How can a nanobody grip exposed strands and an adjoining loop, where aromatic rings lie among charged side chains and polar backbone groups? It must cover nonpolar surface while leaving polar atoms with partners. That is the problem posed by this cadherin domain of human Protocadherin Fat 4.

Target: LKSKYFTPVTKNVKVGTKLIRVTAIDDKDFGLNSEVEYFISNDNHLGKFKLDNDTGWISVASSLISDLNQNFFITVTAKDKGNPPLSSQATVHITVTEENYHTPEF

Starting nanobody: QWQLVESGGGLVQAGGSLRLSCTASGFTRPPLMMGWYRQTAGNEREWVAFILVNGYSEYADSVKGRFTISRDNAKNTVYLQMNSLKPEDTAVYYCAAYKPRGGFVKLDEPAYWGQGTPVTVSS

This is the structural model for those sequences.
């Protein structure tokens, strides 16, 4: 069963902004045995987002100003360094919005 | 505090249609993600559909092609248009809203629930 995660990002986001960290989602099982490497398994929107292979952070890699209401799907594979290696996948759905949903609350 | 209020449930014959509504209050902006679940007696709640603030939506396989979820962000209201109803669609239908945590939401972790609106589809 793949994990599905949904995160918004405003079209006005600054390039370089960190959006979501994959390891915060699935790190409980991987952290016990070895370091984990992360990579994007799917090329769905080249150039718009990037993944830090060591930390699991997904960040904005290019301007989204023209992408209002677009939906991007990123499949991230986490692979440990065991022998044999264990792996897991998560799908991150990124929705470009007018409002900035990352500033909480009230 | 926020509140979700469903309406529109009732009795309908198989092949008929119903439109459910869910109005969200107590939010300062439209909820990022809202959805519908349903529950039959003796079973856990089953996901039916979700919709994001931008209108993107997905459906459970059992309702694809028959149900349509939509939303009006100005009214903070989500609708479920249920067409071609079958007796197996009989359930209490619950509106759900999701609260981002750490910048994301998970489909299986709604934060807010309505009281439910019963739907009965007779054969």
């Amino acid at each position: 069963l793949k994990s599905k995660y949904f995160t918004p990002v405003t079209k006005n986001v600054k390039v370089g902004t960190k959006l979501i960290r994959v390891t915060a989602i699935d790190d409980k099982d991987f952290g016990l045995n070895s370091e984990v490497e992360y990579f994007i398994s799917n090329d769905n929107h080249l150039g718009k987002f990037k993944l830090d292979n060591d930390t699991g952070w997904i960040s904005v890699a290019s301007s989204l100003i023209s992408d209002l209401n677009q939906n991007f799907f990123i499949t991230v594979t986490a692979k440990d360094k065991g022998n044999p290696p264990l792996s897991s996948q998560a799908t991150v759905h990124i929705t470009v919005t007018e409002e900035n949903y990352h500033t909480p609350e009230f | 505090q926020w509140q979700l209020v469903e309406s529109g449930g009732g009795l309908v014959q198989a092949g008929g249609s119903l439109r459910l509504s869910c109005t969200a209050s107590g939010f300062t902006r439209p909820p990022l993600m809202m959805g519908w679940y349903r529950q039959t007696a003796g079973n856990e709640r089953e996901w039916v559909a979700f919709i994001l603030v931008n209108g993107y939506s997905e459906y459970a396989d059992s309702v694809k092609g028959r149900f349509t979820i939509s939303r009006d962000n100005a009214k903070n209201t989500v609708y479920l248009q249920m067409n071609s109803l079958k007796p197996e669609d009989t359930a209490v239908y619950y509106c759900a809203a999701y609260k981002p945590r750490g910048g994301f939401v998970k489909l299986d972790e709604p934060a807010y629930w309505g009281q439910g609106t019963p739907v009965t589809v007779s054969s």

All structures and binding outcomes here are computational estimates, not measurements. Each candidate is built from and compared with the reference, the best design so far. Numbering is sequential along each chain, and residues belong to the binder unless labelled as the target's.

## Candidate 1

Q: L32 touches target P8 and Y101, F50 touches target F6, and G103's backbone hydrogen-bonds to target T7. What does L32→F + F50→N + G103→V do?

A: Predicted affinity increases, making this the reference. F32 additionally reaches target F6, T7, T95 and T97, and V103 adds target L19, I20, W57 and H102, while N50 only grazes target F6. Broader packing probably helps, but no replacement is isolated.

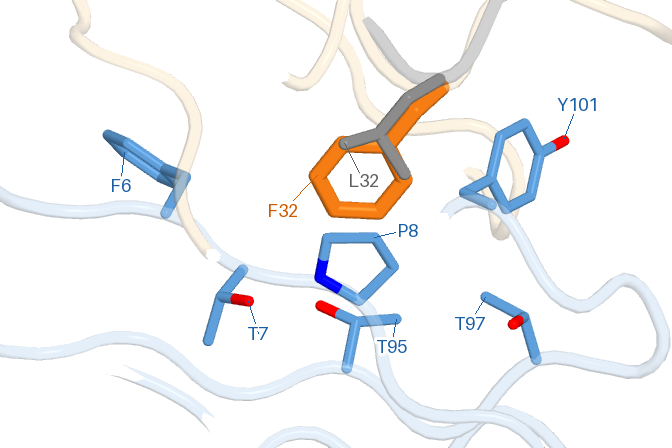
L32→F (old side chain gray, new orange) with target F6, T7, P8, T95, T97 and Y101 (blue). Only one of the repeated predictions is pictured each time, with dashes for its possible hydrogen bonds; only those that persist from model to model count as bonds in the text.

## Candidate 2

Q: In CDR3, G102's backbone hydrogen-bonds to target H102. How does G102→S fare?

A: Predicted affinity is similar, so the reference stays. S102 and F104 gain backbone bonds to target R21, perhaps offset by V103 leaving target I20.

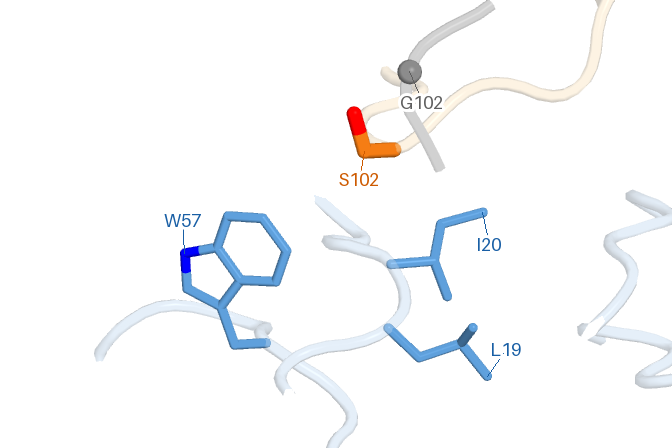
G102→S near target L19, I20 and W57.

## Candidate 3

Q: In CDR1, P30's backbone hydrogen-bonds to target Y101. What follows from P30→F?

A: The calculation disfavors it. F30 merely brushes that tyrosine, and T28 and R29 lose bonds to target E105. Proline's rigidity may position the loop.

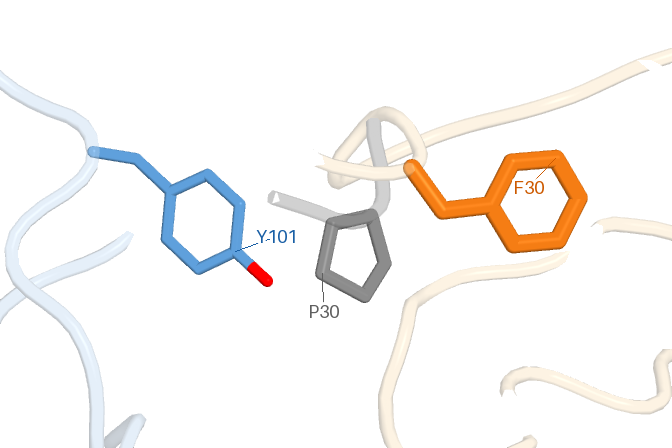
P30→F beside target Y101.

## Candidate 4

Q: N54 hydrogen-bonds to target N69 and N71, G102 to target H102, and V103 to target T7 while packing nearby. What about N54→T + G102→N + V103→L?

A: Predicted affinity decreases. Those hydrogen bonds disappear and L103 makes no lasting contact, although T54 still touches target N69 and T95. Any of these losses could contribute.

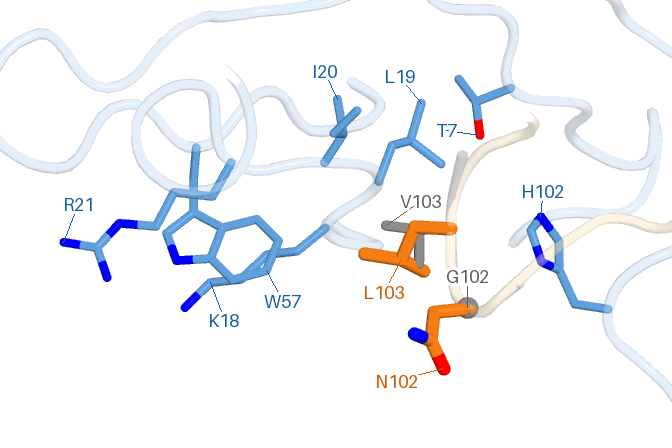
V103→L + G102→N near target T7, L19, I20, W57 and H102.

## Candidate 5

Q: N50 in CDR2 scarcely reaches target F6. What does N50→F do?

A: It is predicted to stabilize the complex and becomes the reference. The restored ring rests against target F6, probably suiting that aromatic neighbor better than a short polar amide does.

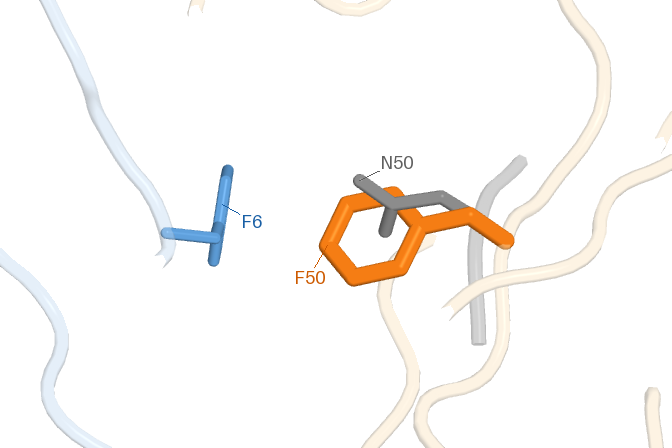
N50→F beside target F6.

## Candidate 6

Q: F32 in CDR1 contacts target F6, T7, P8, T95, T97 and Y101. How does F32→L compare?

A: Predicted affinity decreases sharply. Leucine retains only target P8 and Y101, suggesting that it cannot span the patch as the flat phenyl ring does.

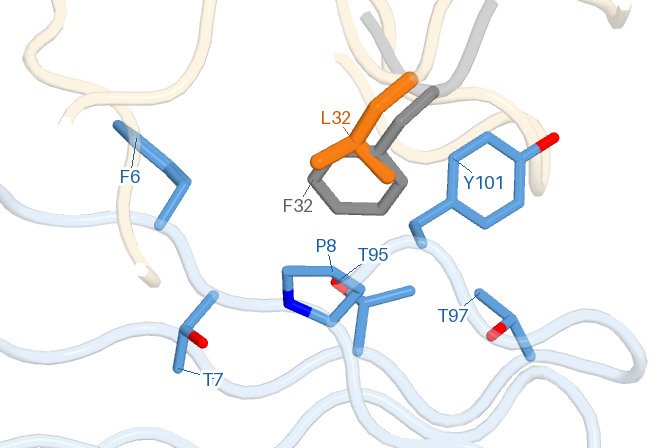
F32→L among target F6, T7, P8, T95, T97 and Y101.

## Candidate 7

Q: P100 in CDR3 grazes target Y101. What is the effect of P100→L?

A: The calculation shows no clear preference, so proline stays. Leucine reaches target P8 and H102, but these added contacts bring no evident benefit.

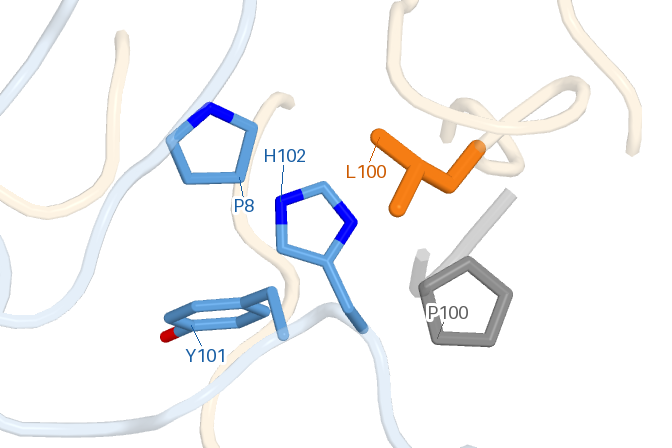
P100→L near target P8, Y101 and H102, with the old binder overlaid on the new pose.

## Candidate 8

Q: F32 spans the patch around target P8, T95 and Y101. What happens with F32→K?

A: It is predicted to destabilize the complex greatly, and no reliable binding arrangement emerges. Lysine probably sacrifices ring packing while bringing a charge that is costly to bury.

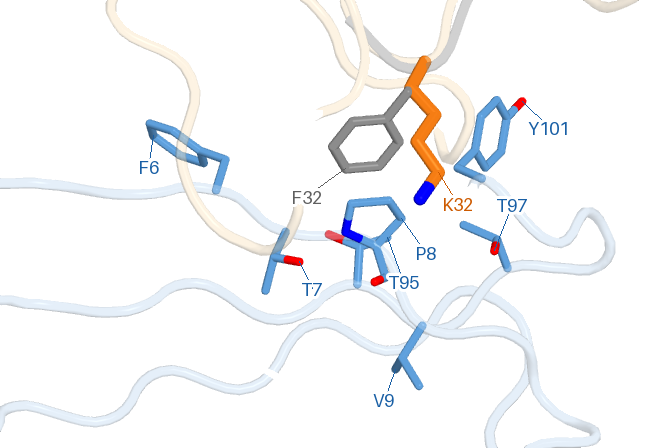
F32→K overlaid on the reference pose, near target F6, P8, T95, T97 and Y101.

## Candidate 9

Q: V105 in CDR3 lies against target Y5. How does V105→Y fare?

A: The calculation favors it, and it becomes the reference. Y105 pairs its backbone with target F6, touches target P8 and hydrogen-bonds to the backbone of target Y101. A ring with a polar tip seems to suit this mixed surface, even though P30 loses its hydrogen bond and F32 leaves target F6 and T7.

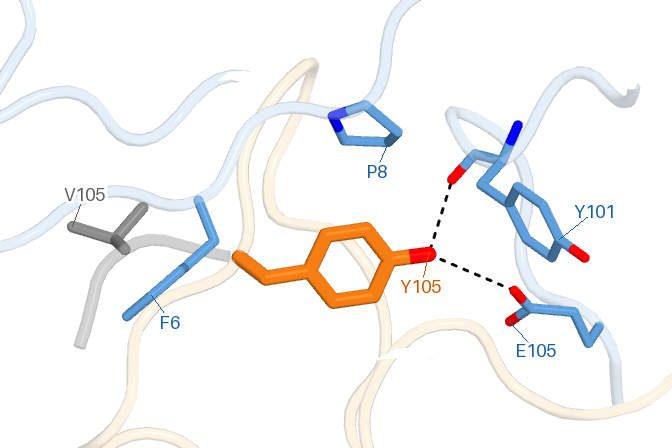
V105→Y near target F6, P8, Y101 and E105, with the old binder overlaid on the new pose.

## Candidate 10

Q: F32 now contacts target P8, T95, T97 and Y101. What does F32→W do?

A: Predicted affinity decreases steeply. Tryptophan gains target F6 and T7 and loses target T97, which hardly explains the drop. Its larger ring may fit awkwardly.

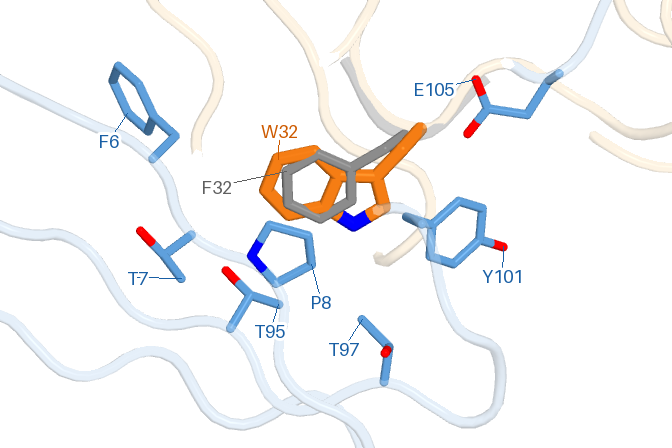
F32→W among target F6, T7, P8, T95, T97 and Y101.

## Candidate 11

Q: F50 rests against target F6. How does F50→L compare?

A: It is disfavored by the calculation. Leucine still touches target F6, but Y105 loses its bond to target Y101. An aromatic partner may support this region better than an aliphatic one.

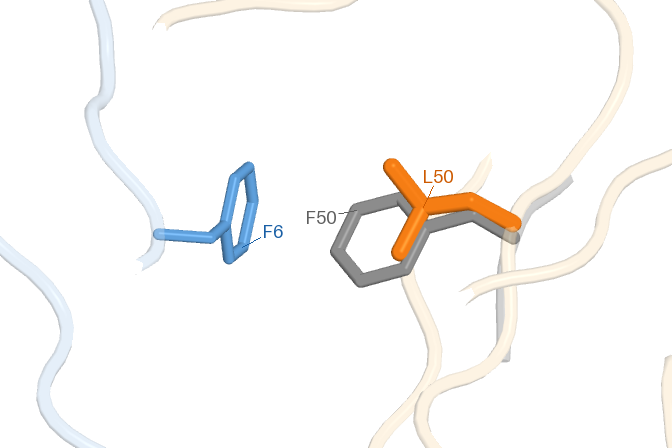
F50→L beside target F6.

## Candidate 12

Q: F27 in CDR1 has no consistent target contact. What follows from F27→Y?

A: Predicted affinity hardly moves, and the reference stands. Tyrosine also stays unengaged, so its hydroxyl presumably finds no lasting partner on the target.

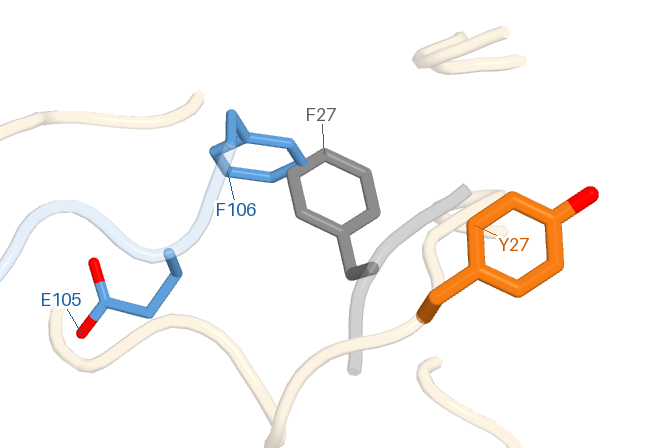
F27→Y near target E105 and F106.

## Candidate 13

Q: P31 in CDR1 lightly brushes target Y101. What is the effect of P31→K?

A: The calculation strongly disfavors it and cannot place the binder with confidence. Direct contacts offer little explanation; proline may shape the loop carrying F32, or the charge may be poorly tolerated.

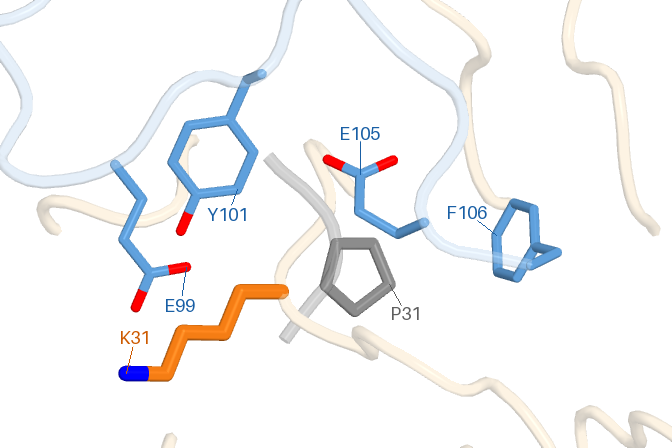
P31→K overlaid on the reference pose, near target E99, Y101, E105 and F106.

## Candidate 14

Q: Y112 in CDR3 makes no persistent target contact. What about Y112→S?

A: Predicted affinity is essentially unchanged, so tyrosine stays. Serine is likewise unengaged, suggesting a peripheral position. R29 loses its salt bridge to target E99 without evident net cost.

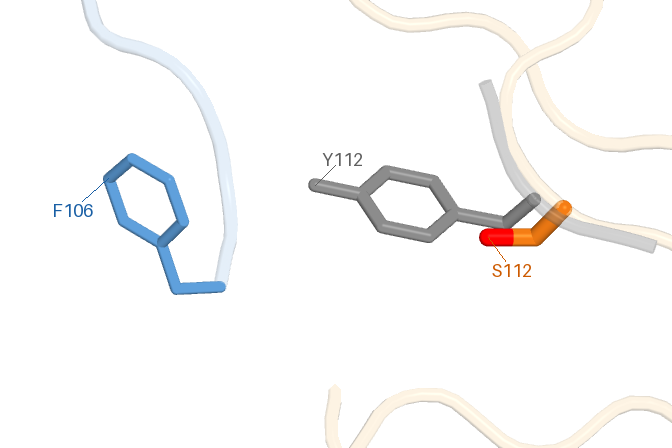
Y112→S near target F106.

## Candidate 15

Q: P30 grazes target Y101, F32 covers the patch around target P8, and Y112 lacks a regular partner. How does P30→K + F32→R + Y112→Q fare?

A: It is predicted to destabilize the complex severely, leaving no trustworthy pose. Arginine at 32 is a plausible cause, given lysine's result there, but the other replacements may contribute.

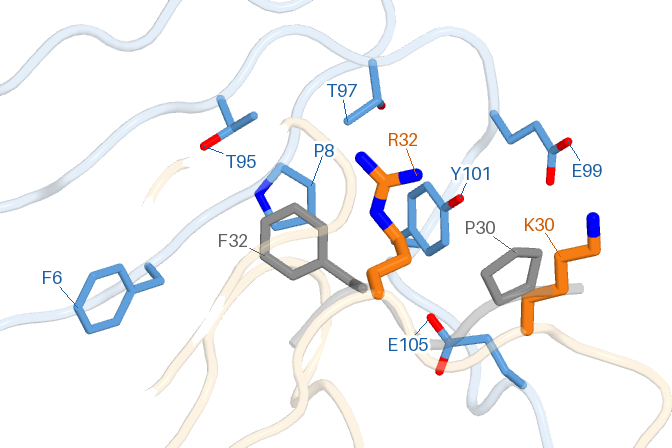
F32→R + P30→K overlaid on the reference pose, near target P8, T95, T97, E99 and Y101.

## Candidate 16

Q: Y56 touches target N71 and H93, Y98 has no lasting contact, and Y105 links target F6, P8 and Y101. What does Y56→L + Y98→H + Y105→A do?

A: Predicted affinity decreases greatly, and the binder shifts. L56 scarcely reaches target N71, while H98 and A105 hold no contacts. Removing the interface tyrosines probably matters, though their effects cannot be separated.

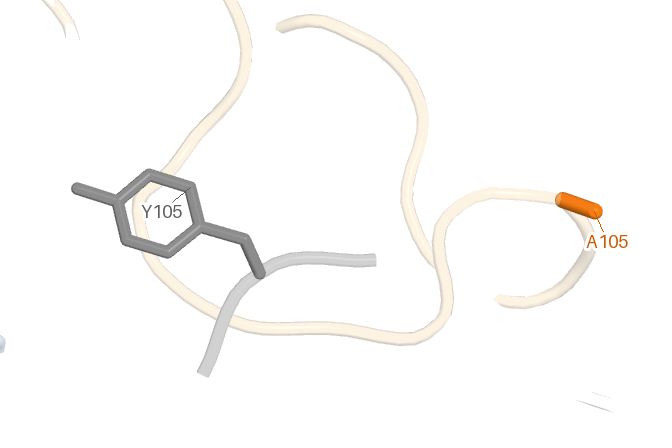
Y105→A, with the old binder overlaid on the new pose.

## Candidate 17

Q: T28 in CDR1 now has no regular target partner. How does T28→Q compare?

A: The calculation rates them about equally, and threonine stays. Glutamine gains no stable contact, perhaps remaining in solvent.

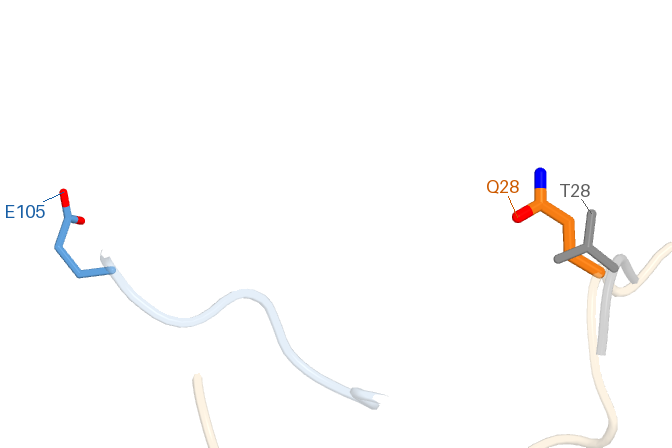
T28→Q near target E105.

## Candidate 18

Q: R29 engages target E99, N100 and Y101, Y98 is unengaged, and V103 meets target T7, I20 and H102. What happens with R29→Y + Y98→W + V103→G?

A: Predicted affinity decreases. Y29 touches target E99 and Y101 but lacks arginine's salt bridge and hydrogen bond. W98 adds no contact, and G103 keeps only the backbone bond to target T7. Lost polar bonds and lost packing may both matter.

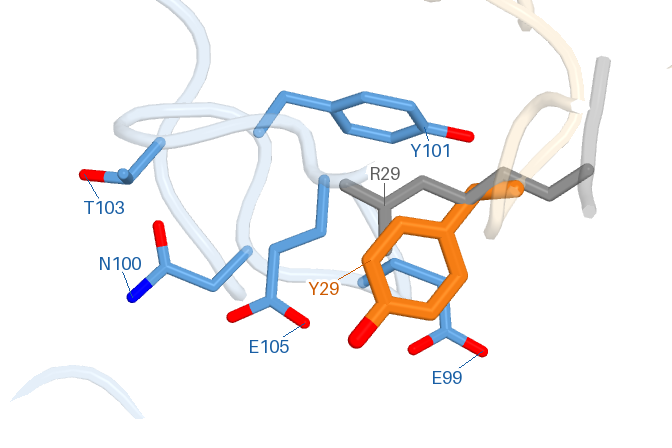
R29→Y near target E99, N100, Y101, T103 and E105.

## Candidate 19

Q: F27 is unengaged, L52 skims target F6, N71, H93 and T95, and Y56 lies against target N71 and H93. What about F27→D + L52→H + Y56→Q?

A: It is heavily disfavored by the calculation, with no dependable pose to inspect. More polar side chains may weaken CDR2 packing or disturb CDR1's shape.

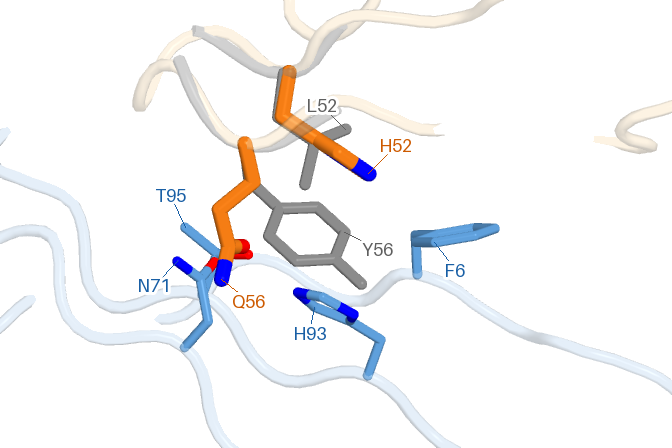
L52→H + Y56→Q overlaid on the reference pose, near target F6, N71, H93 and T95.

## What the predictions favor

Candidate 9 is the best overall, carrying L32→F + G103→V + V105→Y relative to the start. Its predicted affinity is far higher, although confidence in the modelled interface is only moderate.

Final nanobody: QWQLVESGGGLVQAGGSLRLSCTASGFTRPPFMMGWYRQTAGNEREWVAFILVNGYSEYADSVKGRFTISRDNAKNTVYLQMNSLKPEDTAVYYCAAYKPRGVFYKLDEPAYWGQGTPVTVSS

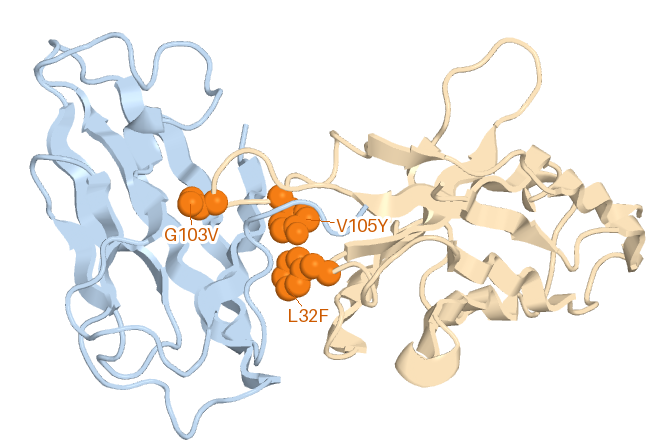
The final complex, with the target pale blue, the binder pale orange and side chains differing from the start as orange spheres.

The predictions favor well-fitted aromatic rings: phenylalanine at 32 against target P8, T95, T97 and Y101, phenylalanine at 50 against target F6, and tyrosine at 105 bridging strand and loop. Proline is preferred at 30 and 31, probably for loop shape.

Supporting roles, inferred from contacts and combined replacements, go to a positive R29 near target E99, a hydrogen-bonding N54 near target N69 and N71, an aromatic Y56 against target H93, and a compact, nonpolar V103 against target I20. The single replacements tried at 27, 28, 100, 102 and 112 make little predicted difference.

The calculations argue against positive charge, leucine or tryptophan at 32, losing the ring at 50, and replacing the CDR1 prolines.